The target was SsrA-binding protein from Ehrlichia canis: MDVIIENRKVRFNYFIIQEFDAGIVLIGSEVKSLRQRKVSIAEAYVTEKNMELWLCNLHISEYNHASTKNHNPTRPRKLLLRKKQIYKISGNIKNDGFTVVPLSLYFNEKGLAKAKIVIVKGKKLHDKRETIKTRDWNREKSRVLRGN

The starting design was a 63-residue minibinder: SEEERERRRQQGEEALSIILFYLDEAEEAERNGEDPPEALALYAREGILENALRTYAEWLREQ

At the site, the binder's first helix lay across the target's V25, I27 and L80, near the basic side chains of R75, R82, K110 and K114. Every structure here, and every verdict on binding, came from computation rather than experiment. Each step made one mutation in the incumbent, the best design up to that point.

## Step 1: A44G

With A44G, the modelled interaction got stronger. The binder's loop alanine had no lasting contact, and glycine only grazed target K83. The pose shifted, bringing binder S17 against target V25 and breaking the salt bridge from binder D24 to target K110. Glycine's flexibility may have let the loop settle differently. G44 was carried forward.

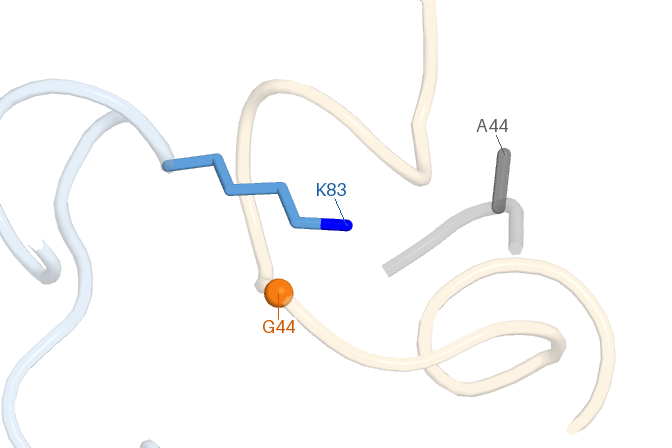
A44G near target K83, with the old binder laid onto the new pose, the old side chain gray, the new one orange and target residues blue. Each close-up shows one of several predicted models, with close polar atoms joined by dashes; some don't hold up in repeat predictions, and the text doesn't count them.

## Step 2: E13F

E13F was computed to be unfavorable. In the binder's first helix, glutamate had rested on target I27 and hydrogen-bonded to the backbone of target G28. Phenylalanine is bulkier and cannot make that bond, which might explain why the variant had no reliable pose.

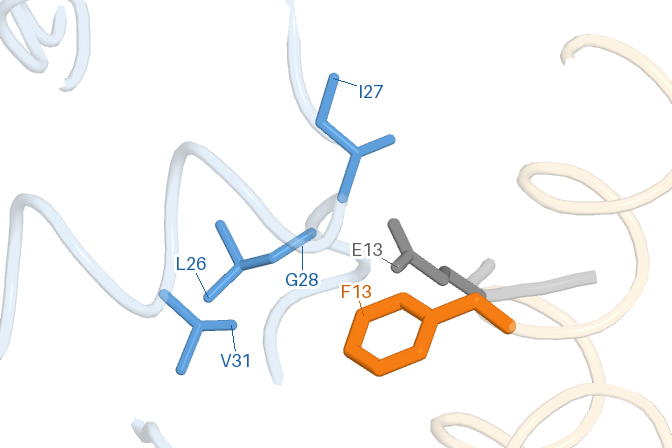
E13F with target L26, I27, G28 and V31.

## Step 3: Q11E

Q11E left the modelled interaction about the same. Neither side chain at this first-helix position held on to the target. Binder D24 regained its salt bridge to target K110 without evident benefit, and the incumbent stayed.

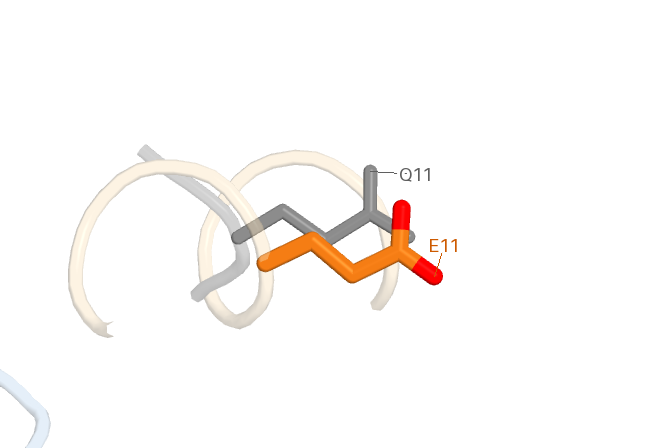
Q11E, with no target residue close enough to draw.

## Step 4: A41V

The modelled interaction got weaker with A41V. In the binder's second helix, A41 had shared a backbone-to-backbone hydrogen bond with target K83. The variant could not be placed with confidence, so I can only suggest that branched valine crowded this close approach or suited the helix less well.

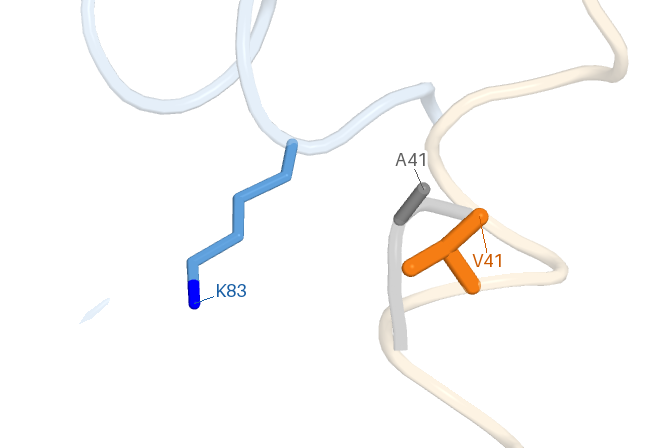
A41V near target K83, with the variant laid onto the earlier design's pose.

## Step 5: P37A

P37A made the modelled interaction much stronger. Proline, in the binder's second helix, had only brushed target R82, and alanine made no steady contact. Elsewhere, binder R9 met target K69, binder D24 recovered its bridge to target K110, and the backbone of binder A41 gained a hydrogen bond to target K83, while binder E25 lost its bridge to target R82. The benefit was probably indirect, perhaps because the helix could adjust without proline's rigid ring. This became the incumbent.

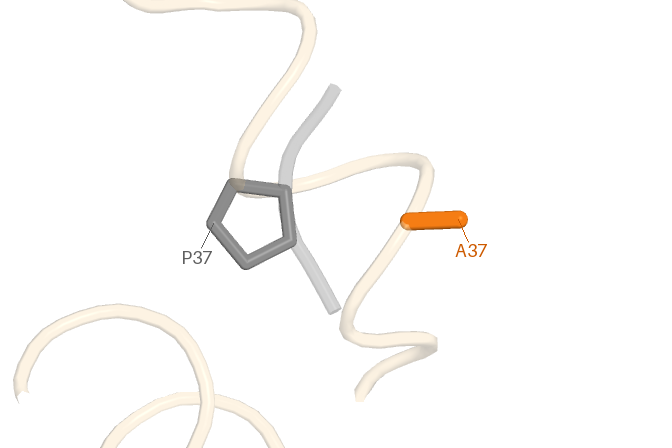
P37A, with the old binder laid onto the new pose and no target residue close enough to draw.

## Step 6: Q11E

Tried on the new incumbent, Q11E was computed to be neutral. Again neither residue engaged the target, so the added charge had no steady partner. Q11 remained.

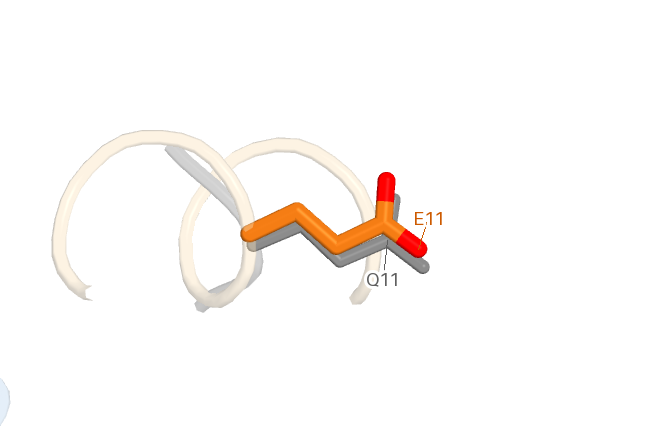
Q11E in the newer design, with no target residue near enough to show.

## Step 7: E27A

E27A hardly changed the modelled interaction and was not kept. It removed a salt bridge from the binder's first helix to target K110, and binder Y43 lost a hydrogen bond to target R82. The bridge may have been dispensable because binder D24 also paired with that lysine.

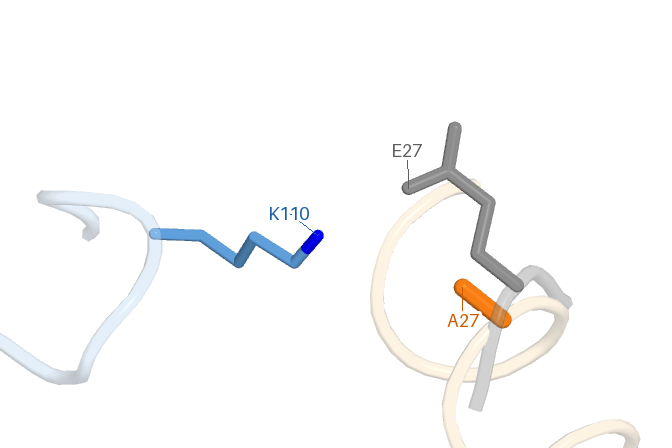
E27A with target K110.

## Step 8: E25D

E25D was computed to be strongly unfavorable. The first-helix glutamate had formed a salt bridge with target K114, whereas the shorter aspartate paired with target R82. That arginine lost its packing against binder L42 and its hydrogen bond with binder Y43. The charge was unchanged, so I suspect that the switch of partner disturbed the neighboring contacts.

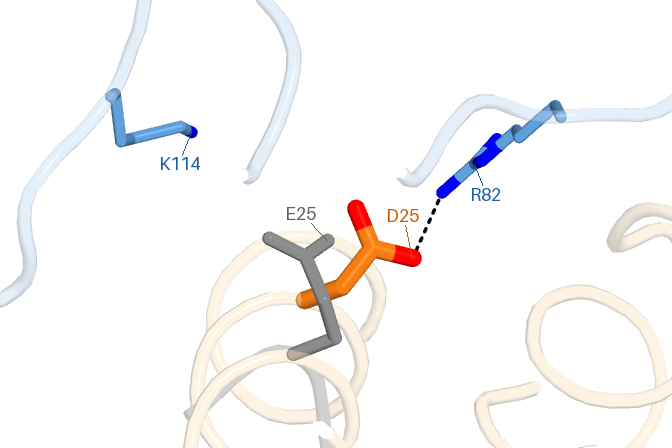
E25D with target R82 and K114.

## Step 9: R45P

R45P strengthened the modelled interaction. The binder's loop arginine had packed against target M51 and E52, formed a salt bridge with E52 and hydrogen-bonded to the backbone of target N50. Proline kept only the packing on E52, but binder E46 gained a salt bridge to target K83. Proline restricts the backbone and may have held the loop in a shape suited to that pairing. P45 joined the incumbent.

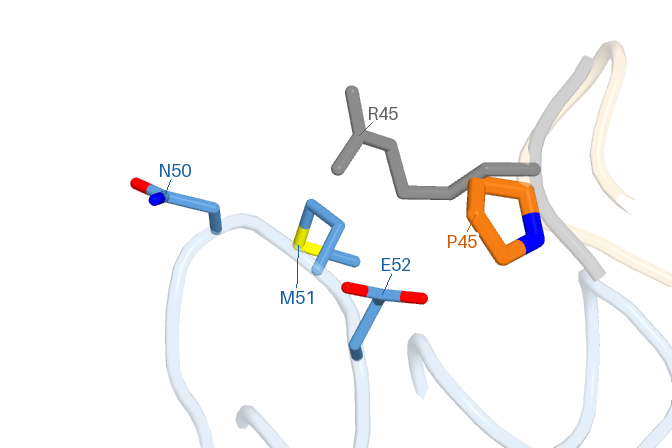
R45P with target N50, M51 and E52.

## Step 10: Y43E

The modelled interaction became much weaker with Y43E. The binder's loop tyrosine had lain against target L81 and R82, while glutamate sat against the hydrophobic L80 and I86, poor company for a charge. Binder A41 and E46 lost their bonds to target K83, and binder G44 lost its backbone hydrogen bond with target L81. New contacts from binder L20 to target L112 and binder E25 to target R82 did not compensate. The ring had probably helped seat the whole loop.

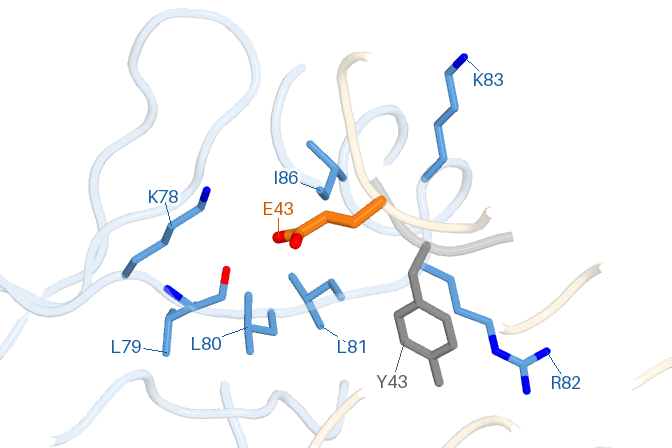
Y43E with target K78 through K83, and I86.

## Step 11: R31K

R31K was computed to make little difference. Arginine, in the binder's first helix, had placed a positive charge near target K110, and lysine made no lasting contact. Any repulsion was apparently mild, and R31 stayed.

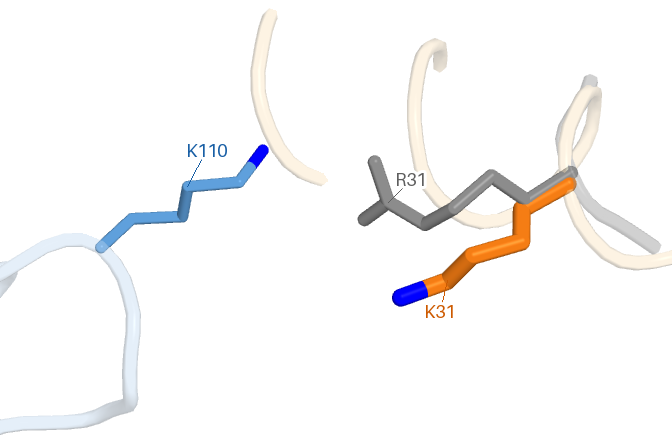
R31K with target K110.

## Step 12: E2D

After E2D, the modelled interaction was essentially unchanged. Glutamate at the start of the binder's first helix had only skimmed target K69, and aspartate lost even that. There seemed little at stake here, and the incumbent stood.

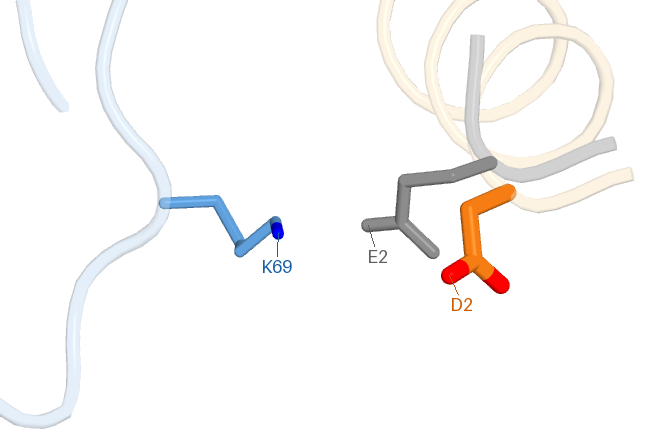
E2D with target K69.

## Step 13: F21S

F21S weakened the modelled interaction greatly. The ring, on the binder's first helix, had packed against target G23 and L80. Serine made only glancing contact with target I24, L80 and L112, and the binder took a different pose. Glycine leaves an open patch on a strand, and covering it with a large nonpolar side chain probably anchored the helix.

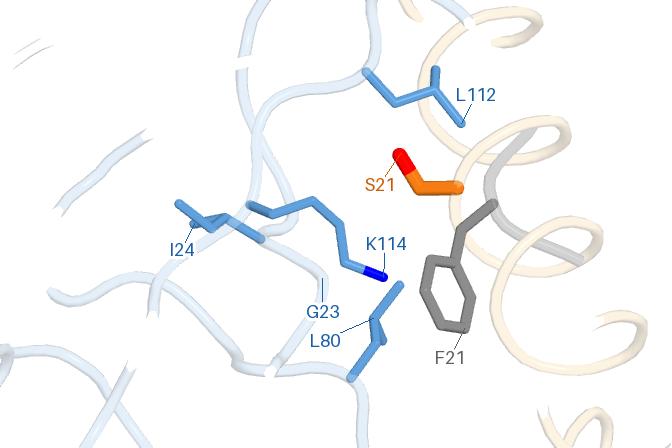
F21S with target G23, I24, L80, L112 and K114.

## Step 14: P45Y

P45Y was computed to be unfavorable. Where the binder's loop proline had touched only target E52, tyrosine packed against M51, E52, K78, L79 and I86 and hydrogen-bonded to the backbones of target L53 and L79. Yet the bridge from binder E46 to target K83 disappeared. As with arginine here, the loop's shape seemed to matter more than the side chain's own contacts.

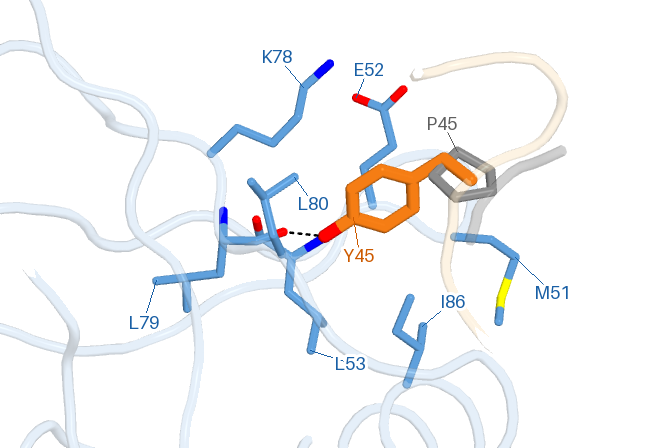
P45Y with target M51, E52, L53, K78, L79, L80 and I86.

## Step 15: E14M

With E14M, the modelled interaction held roughly steady. The first-helix glutamate had packed on target V25 and formed a salt bridge with target R75. Methionine gave up the bridge but covered both V25 and I27, plausibly an even trade. E14 was retained.

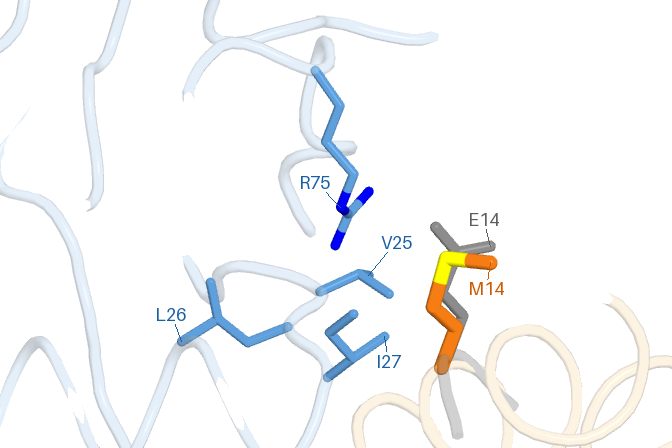
E14M with target V25, L26, I27 and R75.

## Step 16: R9M

R9M was computed to be about neutral and was set aside. The first-helix arginine had hydrogen-bonded to the backbone of target N70, whereas methionine found no steady partner. Binder E13 also lost its bond to target G28, so neither bond appeared essential in this variant.

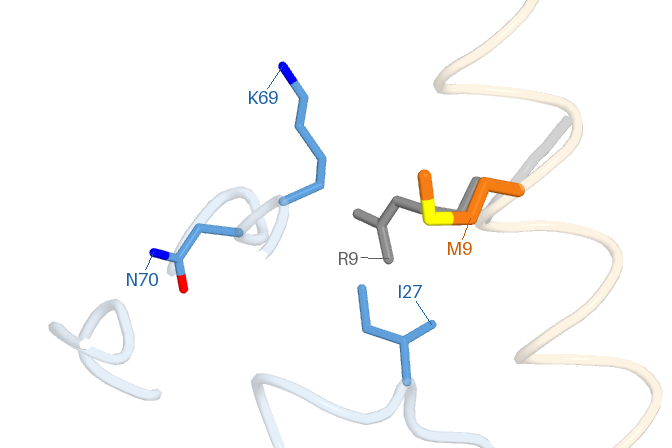
R9M with target I27, K69 and N70.

## Step 17: E13I

E13I made the modelled interaction far weaker. Isoleucine kept the first helix's packing on target I27 but could not bond to the backbone of target G28. Added packing from binder E14 to target I27 and binder F21 to target K114 did not rescue it. Both nonpolar replacements at position 13 fared poorly, suggesting a preference for a polar tip. Still, the same bond had vanished harmlessly with R9M, so its loss did not fully explain the result.

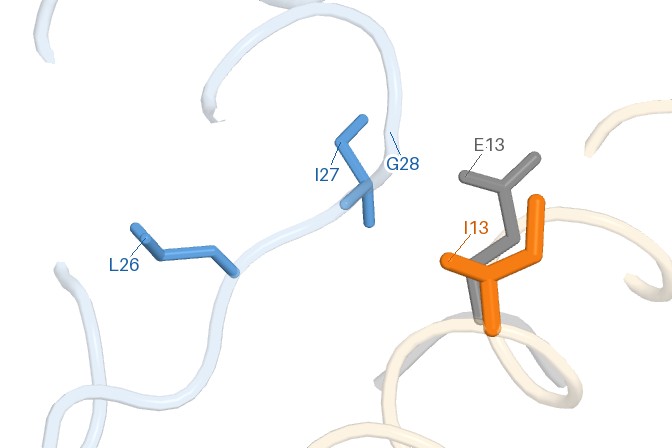
E13I with target L26, I27 and G28.

## What the target wants

The best design carried A44G, P37A and R45P, and had a confidently predicted interface with a much stronger modelled interaction than the start: SEEERERRRQQGEEALSIILFYLDEAEEAERNGEDPAEALALYGPEGILENALRTYAEWLREQ

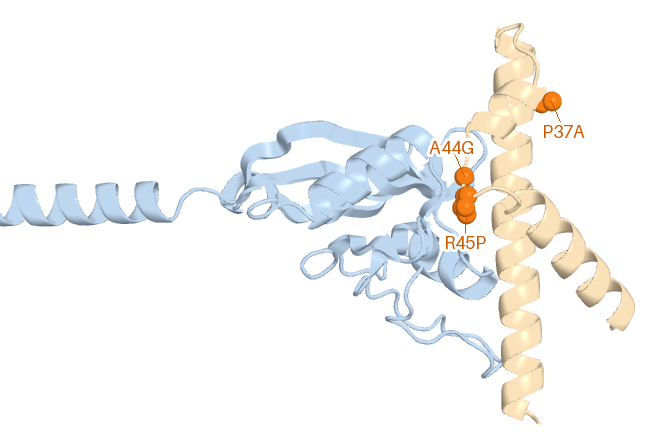
The final complex, with the target pale blue, the binder pale orange and the side chains that differ from the start as orange spheres.

On the binder's first helix, the predictions favored a large nonpolar ring at 21 over target G23 and L80, glutamate at 13 beside target I27 and G28, and glutamate rather than aspartate at 25. Binder S17, I18 and D24 also made contacts, at target I24 to L26, L80 and K110, but were never varied.

Along target L81 to K83, the predictions favored alanine at binder positions 37 and 41, tyrosine at 43, glycine at 44 and proline at 45. This stretch bonded to the target's backbone and presented binder E46 to target K83. Binder positions 2, 9, 11, 14, 27 and 31 tolerated the substitutions tried.

The changes to avoid, by these predictions, were a nonpolar residue at 13, a small polar one at 21, a shorter acid at 25, valine at 41, an acid at 43 and a bulky side chain at 45, however extensive its contacts.